Substitutions in a minibinder against a thioesterase domain-containing protein

The target was a thioesterase domain-containing protein: MTDTTAAPAFDTAFLDDALANVFADWVKLLELRVIAASPGEVVLGLPVTPRHVHAGGVMCGQTLMAAADTAMVLAVMTRLGAFRPMTTVQLQTTFLRPVPGNAGEARVTATVLRLGRTMAFGDIRITTGDGVLAAHATTSYALL

The starting minibinder was: SSEPAEIIAAGGLSAEEALQLAVRALVRNGRSPSSLREIGRAVVRAGLPRDSITYAERFFLELPDDADSPENIALLELFDTVYDEYVEDQRRRQ

Folding the sequences together gives this model.
Amino acid sequence: MTDTTAAPAFDTAFLDDALANVFADWVKLLELRVIAASPGEVVLGLPVTPRHVHAGGVMCGQTLMAAADTAMVLAVMTRLGAFRPMTTVQLQTTFLRPVPGNAGEARVTATVLRLGRTMAFGDIRITTGDGVLAAHATTSYALL
Amino acid sequence: SSEPAEIIAAGGLSAEEALQLAVRALVRNGRSPSSLREIGRAVVRAGLPRDSITYAERFFLELPDDADSPENIALLELFDTVYDEYVEDQRRRQ
């Protein structure tokens, strides 16, 4: 089918472009990759690499928070159909279980709970490859 | 008749109590731009916007399938206004 996957499935090219061009350069160090997207939801791969693992042998919380914040922007973009400047108003993260340095790749799932005229509210869950919930964040964004 | 806004602005309510009162008032009396602005301003002046945002996040998380309810719509529209009023209030303090 020349357009079967294009018509019902989200074209993720603009999300890949955003990861390459829209965020601060240090965000590229997360090495996030888009696994799936649909209106109001993205699933990203978050590689567990040595730069993100602290002396205790687990991924540092800063990386998890940065991945959550980045994923929310992408999730909002799937509702808007394009990039729109936005800023984090609040990000609250609960770290439920460590992400071990040998976990391979974590999954970051961001879901838009509500999208208003100027405010967006989101839910972000980070799981390890065995399906265990490692971190849960809620967030609110202002659309500029 | 801005009794809910006066009660909220007077202080002494938790963020949850203030938002529940605000949402009930907006659902009962309508969500006109002036009502949203009046109540949003009261939330900001009561010093509640951060705790109020936290409550809204939990509320939306717990009721994801009820997006069209009058309460969900009122809360979402209120927060468009609360954010705008908070930014404006901070500029005036600068």
């Amino acid at each position: 089918m020349t357009d079967t996957t294009a018509a019902p499935a989200f074209d993720t090219a603009f999300l890949d472009d955003a990861l390459a061009n829209v965020f601060a350069d240090w965000v590229k160090l997360l090495e996030l990759r888009v696994i799936a997207a649909s209106p109001g939801e993205v699933v990203l791969g978050l590689p567990v690499t040595p730069r993100h693992v602290h002396a205790g042998g687990v991924m540092c919380g800063q990386t998890l928070m940065a991945a959550a914040d980045t994923a929310m922007v992408l999730a909002v973009m799937t509702r808007l159909g394009a990039f729109r400047p936005m800023t984090t108003v609040q990000l609250q993260t609960t770290f439920l279980r460590p992400v071990p340095g040998n976990a391979g790749e974590a999954r970051v799932t961001a879901t838009v709970l509500r999208l208003g005229r100027t405010m967006a509210f989101g839910d972000i869950r980070i799981t390890t490859g065995d399906g265990v919930l490692a971190a849960h964040a809620t967030t609110s964004y202002a659309l500029l | 008749s801005s009794e809910p806004a006066e009660i909220i602005a007077a202080g002494g309510l938790s963020a949850e109590e203030a938002l529940q009162l605000a949402v009930r008032a907006l659902v009962r009396n309508g969500r006109s731009p002036s009502s949203l602005r009046e109540i949003g301003r009261a939330v900001v002046r009561a010093g509640l916007p951060r705790d109020s945002i936290t409550y809204a996040e939990r509320f939306f998380l717990e009721l994801p399938d009820d997006a069209d309810s009058p309460e969900n719509i009122a809360l979402l529209e209120l927060f468009d206004t609360v954010y705008d009023e908070y930014v404006e209030d901070q500029r005036r303090r600068q």

Nothing was measured in a laboratory: every structure and ranking here is a computed prediction.

1. The binder substitution D80->H ranked far worse than the starting design, the initial incumbent. From helix 5, the aspartate had hydrogen-bonded to the backbone of target R117, T118 and M119, while the variant could not be placed reliably. A compact carboxylate suits a run of backbone NH groups, and a mostly neutral ring probably could not replace it.

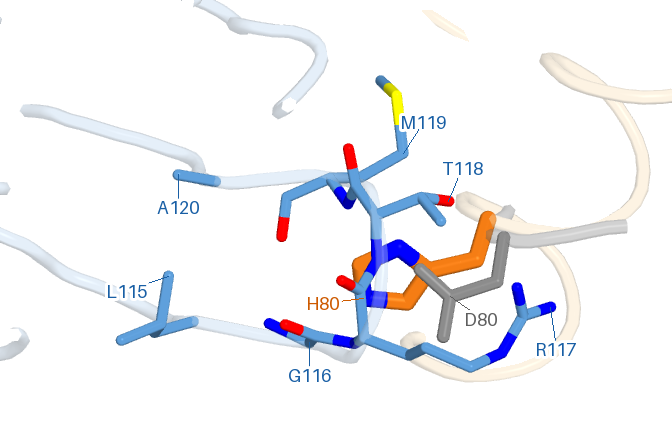
D80->H laid onto the incumbent's pose, with the old side chain gray, the new one orange and target residues, including R117, T118 and M119, blue. Each close-up shows one of several predicted models, with close polar atoms joined by dashes; a bond that most other predictions lack is treated as absent in the text.

2. L61->G also ranked far worse. The leucine, in binder helix 4, had rested against target L113 and D123; with glycine, the binding arrangement became uncertain. Glycine offers no side chain for packing and tends to loosen helices, and either effect may have contributed.

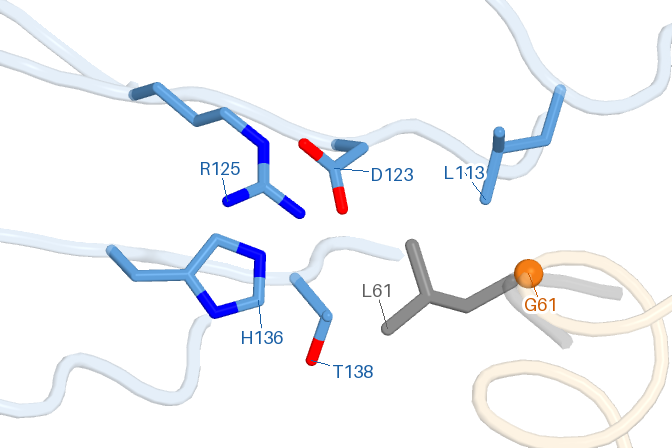
L61->G with target L113, D123, R125, H136 and T138.

3. With E57->R, the design ranked far worse. This helix 4 glutamate had hydrogen-bonded to target Q90, Q92, T138 and S140, including the S140 backbone. No dependable complex emerged with arginine, a longer, positively charged donor that likely mismatched a site suited to an acceptor.

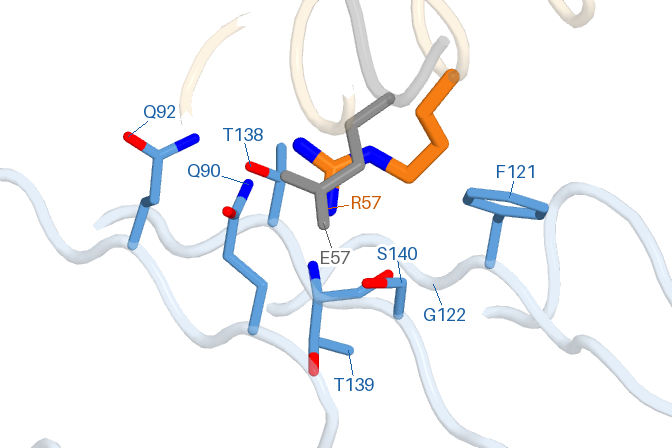
E57->R overlaid on the incumbent's pose, with target Q90, Q92, T138 and S140.

4. I53->H gave a much worse ranking. Isoleucine in helix 4 had packed against target Q90, and the variant's contacts were too uncertain to read. Although glutamine has a polar tip, its methylene groups can support nonpolar packing, which histidine may have supplied poorly.

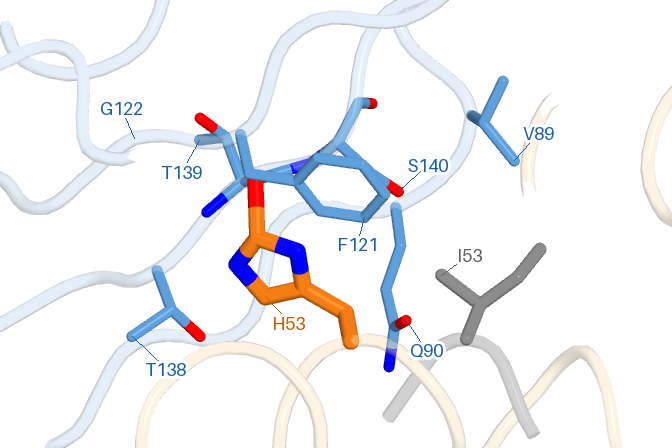
I53->H with target V89, Q90, F121 and S140.

5. The F60->E variant ranked far worse than the incumbent. The helix 4 phenylalanine had lain against target L113, R114 and F121, whereas glutamate left the binder without a clear placement. Any attraction to R114 apparently could not make up for losing a broad hydrophobic surface.

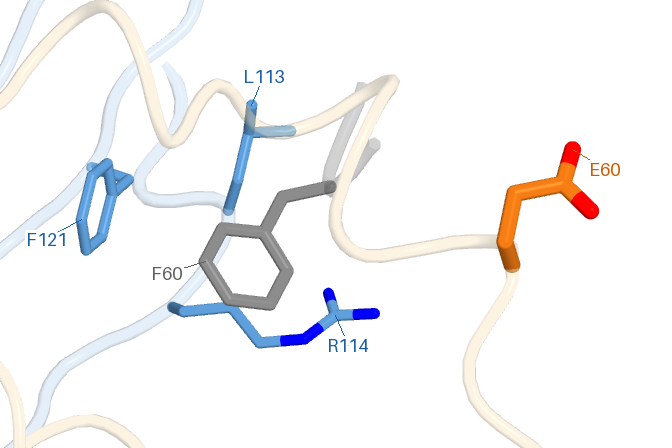
F60->E on the incumbent's pose, with target L113, R114 and F121.

6. F79->H likewise ranked much worse. Phenylalanine in helix 5 had packed against target F121, and the variant yielded no trustworthy arrangement. Histidine kept an aromatic ring but added polarity, suggesting that a ring alone was not enough beside this nonpolar residue.

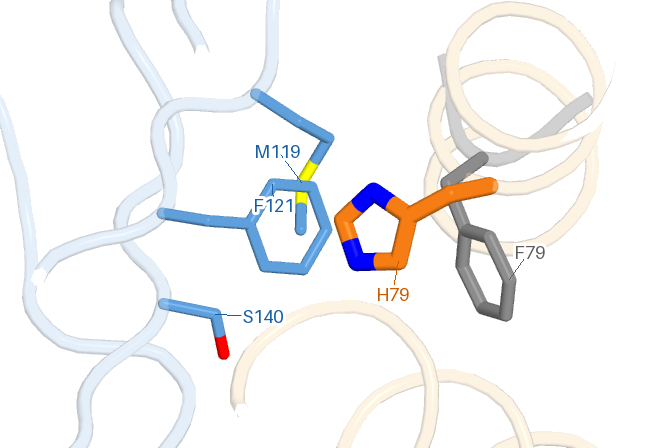
F79->H on the incumbent's pose, with target M119, F121 and S140.

7. A56->L ranked worse, though by less than the preceding variants. Alanine in helix 4 had set its methyl group against target F121; leucine's contacts could not be assigned reliably. Since both side chains are nonpolar, crowding was the likelier problem.

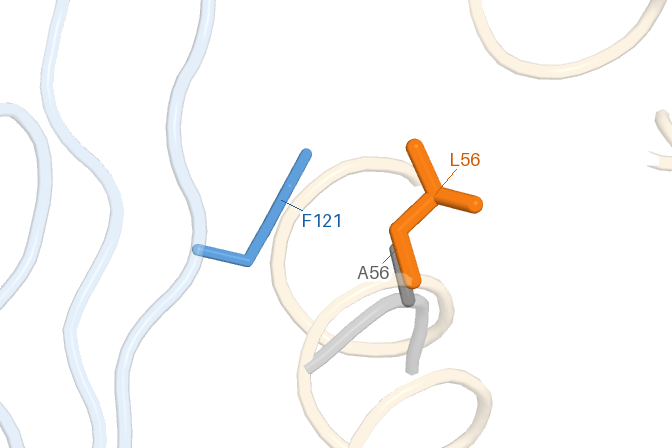
A56->L with target F121.

8. D80->L ranked far worse. Leucine is close to aspartate in shape, but its side chain cannot accept hydrogen bonds from the target backbone at R117 through M119, and the binder's placement became doubtful. Together with the histidine result, this pointed to a need for the carboxylate's chemistry.

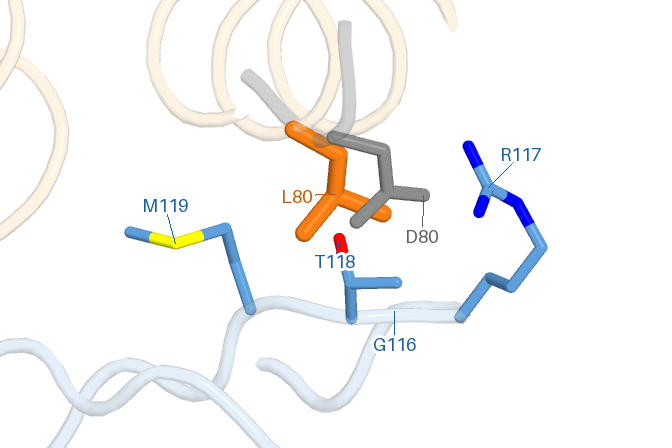
D80->L on the incumbent's pose, with target G116 through M119.

9. The ranking was far worse with P64->E. The proline, in the binder loop between helices 4 and 5, had only grazed target R114, and the variant had no well-defined interface, so contacts did not explain the drop. Proline's rigidity may have shaped the loop, where the backbone of binder L63 hydrogen-bonded to that arginine.

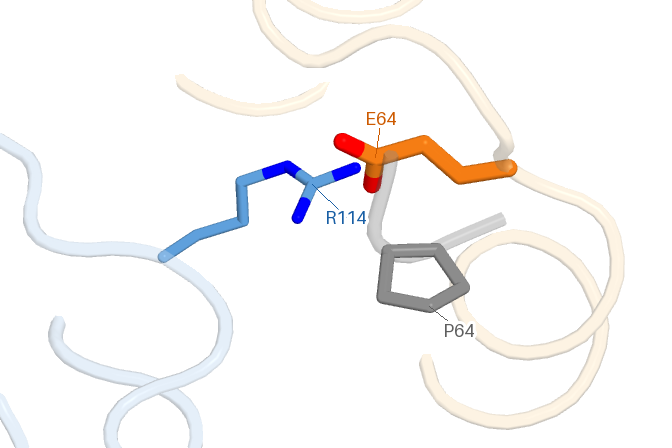
P64->E overlaid on the incumbent's pose, with target R114.

10. Y83->R ranked far worse, leaving the starting design as the incumbent. The helix 5 tyrosine had covered target V89, M119 and A142, but no convincing complex was predicted with arginine. A flexible, charged side chain was presumably a poor partner for this nonpolar patch.

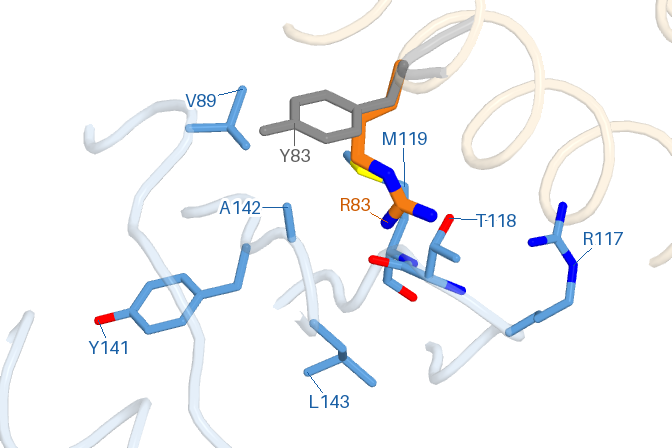
Y83->R on the incumbent's pose, with target V89, M119 and A142.

11. I53->L ranked far better and became the incumbent. Leucine kept the packing against target Q90 and also reached F121. Elsewhere, binder D80 gained contact with target G116, while binder L76 lost target L115. Moving the side chain's branch outward may have improved the fit while retaining the nonpolar character that histidine lacked. Leucine also generally suits helices better than isoleucine.

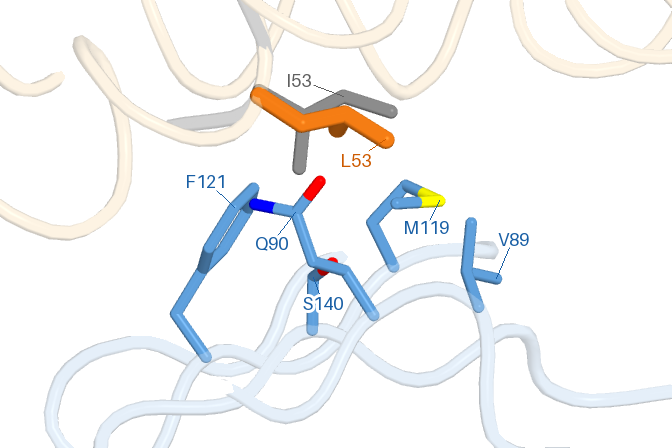
I53->L with target V89, Q90, M119, F121 and S140.

12. Added to that incumbent, P49->F ranked far better and was kept. Proline in helix 4 had made no consistent target contact, whereas phenylalanine packed against V89. Binder L76 regained target L115, while packing was lost between binder L53, E57 and D80 and target F121, S140 and G116, respectively. The gain could have reflected the new hydrophobic contact, removal of proline from the helix, or both.

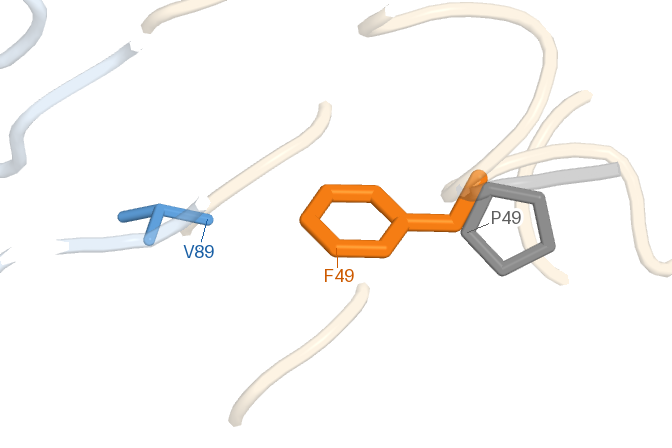
P49->F with target V89.

13. L53->K ranked far worse than the new incumbent. Leucine had still rested against target Q90, while the lysine variant could not be positioned with confidence. Lysine is comfortable in helices, so its charge was the likelier liability. With histidine also disfavored, the position appeared to prefer a nonpolar side chain, especially one of leucine's shape.

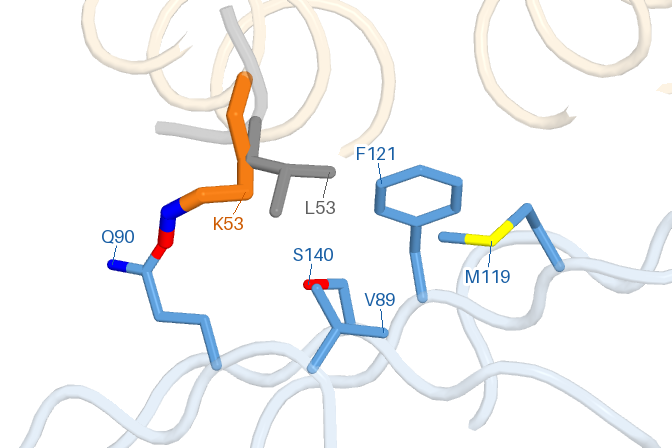
L53->K with target V89, Q90, M119, F121 and S140.

14. The design ranked better with F79->M, which was carried forward. Methionine preserved the contact with target F121. Binder Y83 gained packing against target T118, and binder D80 regained G116, losing a hydrogen bond to T118 but keeping those to the target backbone. A flexible, nonpolar chain may have let helix 5 settle more comfortably, and the contrast with histidine suggested that hydrophobicity mattered more than aromaticity.

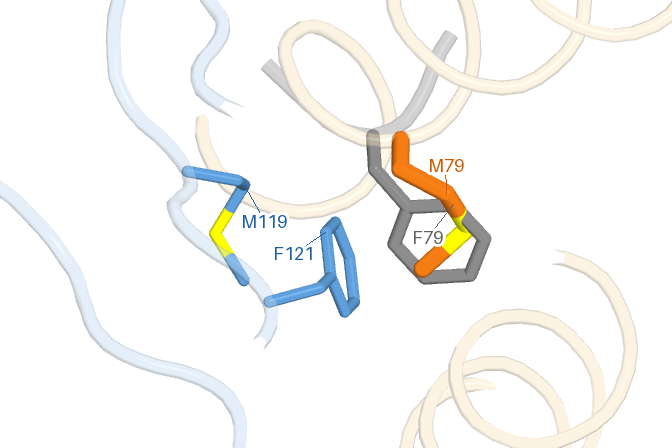
F79->M with target M119 and F121.

15. D80->L, now made in the updated incumbent, ranked far worse again. Aspartate had packed against target G116, R117 and T118 and retained its hydrogen bonds to the backbone; leucine once more left the complex ill-defined. The gains elsewhere had apparently not made this polar anchor dispensable.

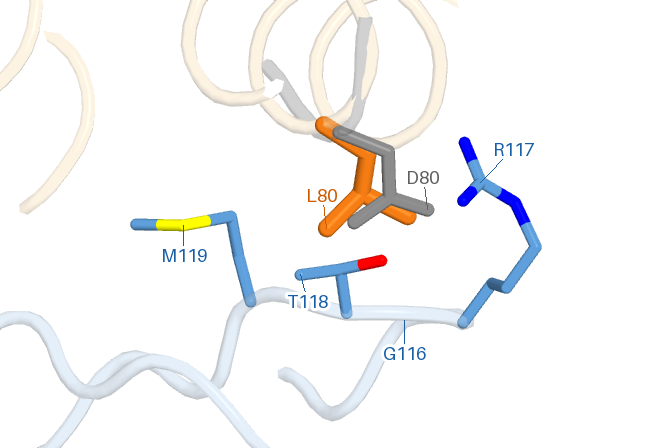
D80->L on the updated incumbent's pose, with target G116 through M119.

16. N72->Y ranked worse and was not kept. The helix 5 asparagine had hydrogen-bonded to target R114, whereas tyrosine only packed against it. That arginine also lost its hydrogen bond to the backbone of binder L63 and its contact with binder A67. The bulky ring probably disturbed the way the binder loop cradled it.

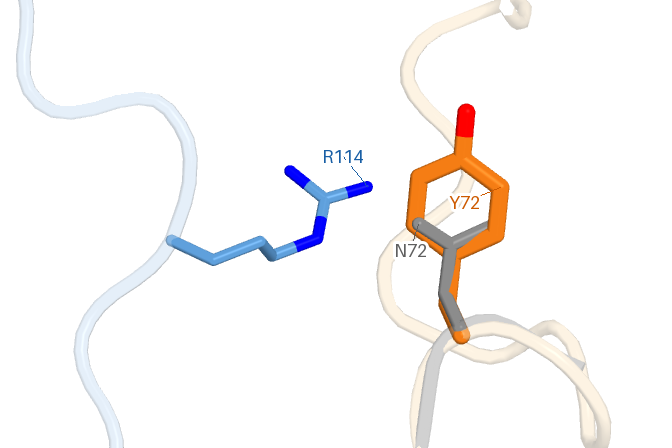
N72->Y with target R114.

The best design overall was variant 14, which carried P49->F/I53->L/F79->M and ranked far better than the start, with a confidently predicted interface: SSEPAEIIAAGGLSAEEALQLAVRALVRNGRSPSSLREIGRAVVRAGLFRDSLTYAERFFLELPDDADSPENIALLELMDTVYDEYVEDQRRRQ

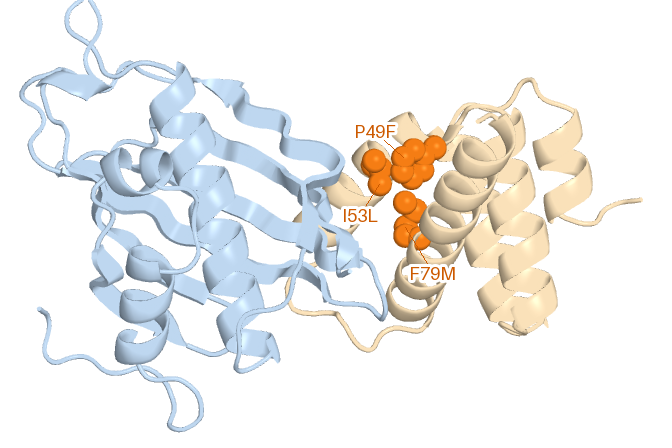
The final complex, with the target pale blue, the binder pale orange and the side chains that differ from the start as orange spheres.

For this target, the predictions favored a binder that combined specific polar anchors with fitted nonpolar packing from helices 4 and 5. The anchors were a glutamate at binder position 57, facing target Q90, T138 and S140, and an aspartate at 80, facing the target backbone from R117 to M119. Around target R114, they favored a compact hydrogen-bonding asparagine at 72 and proline at loop position 64.

For packing, they favored binder F60 and L61 against target L113, binder F49 and Y83 over target V89, and leucine at 53 against target Q90. Beside target F121, small alanine was preferred at 56 and flexible methionine at 79. The changes to avoid, according to the predictions, were removing either acidic anchor, putting histidine or charged residues at the packing positions where they were tried, stripping the side chain from 61, exchanging the loop proline for glutamate, and adding bulk at 56 or 72.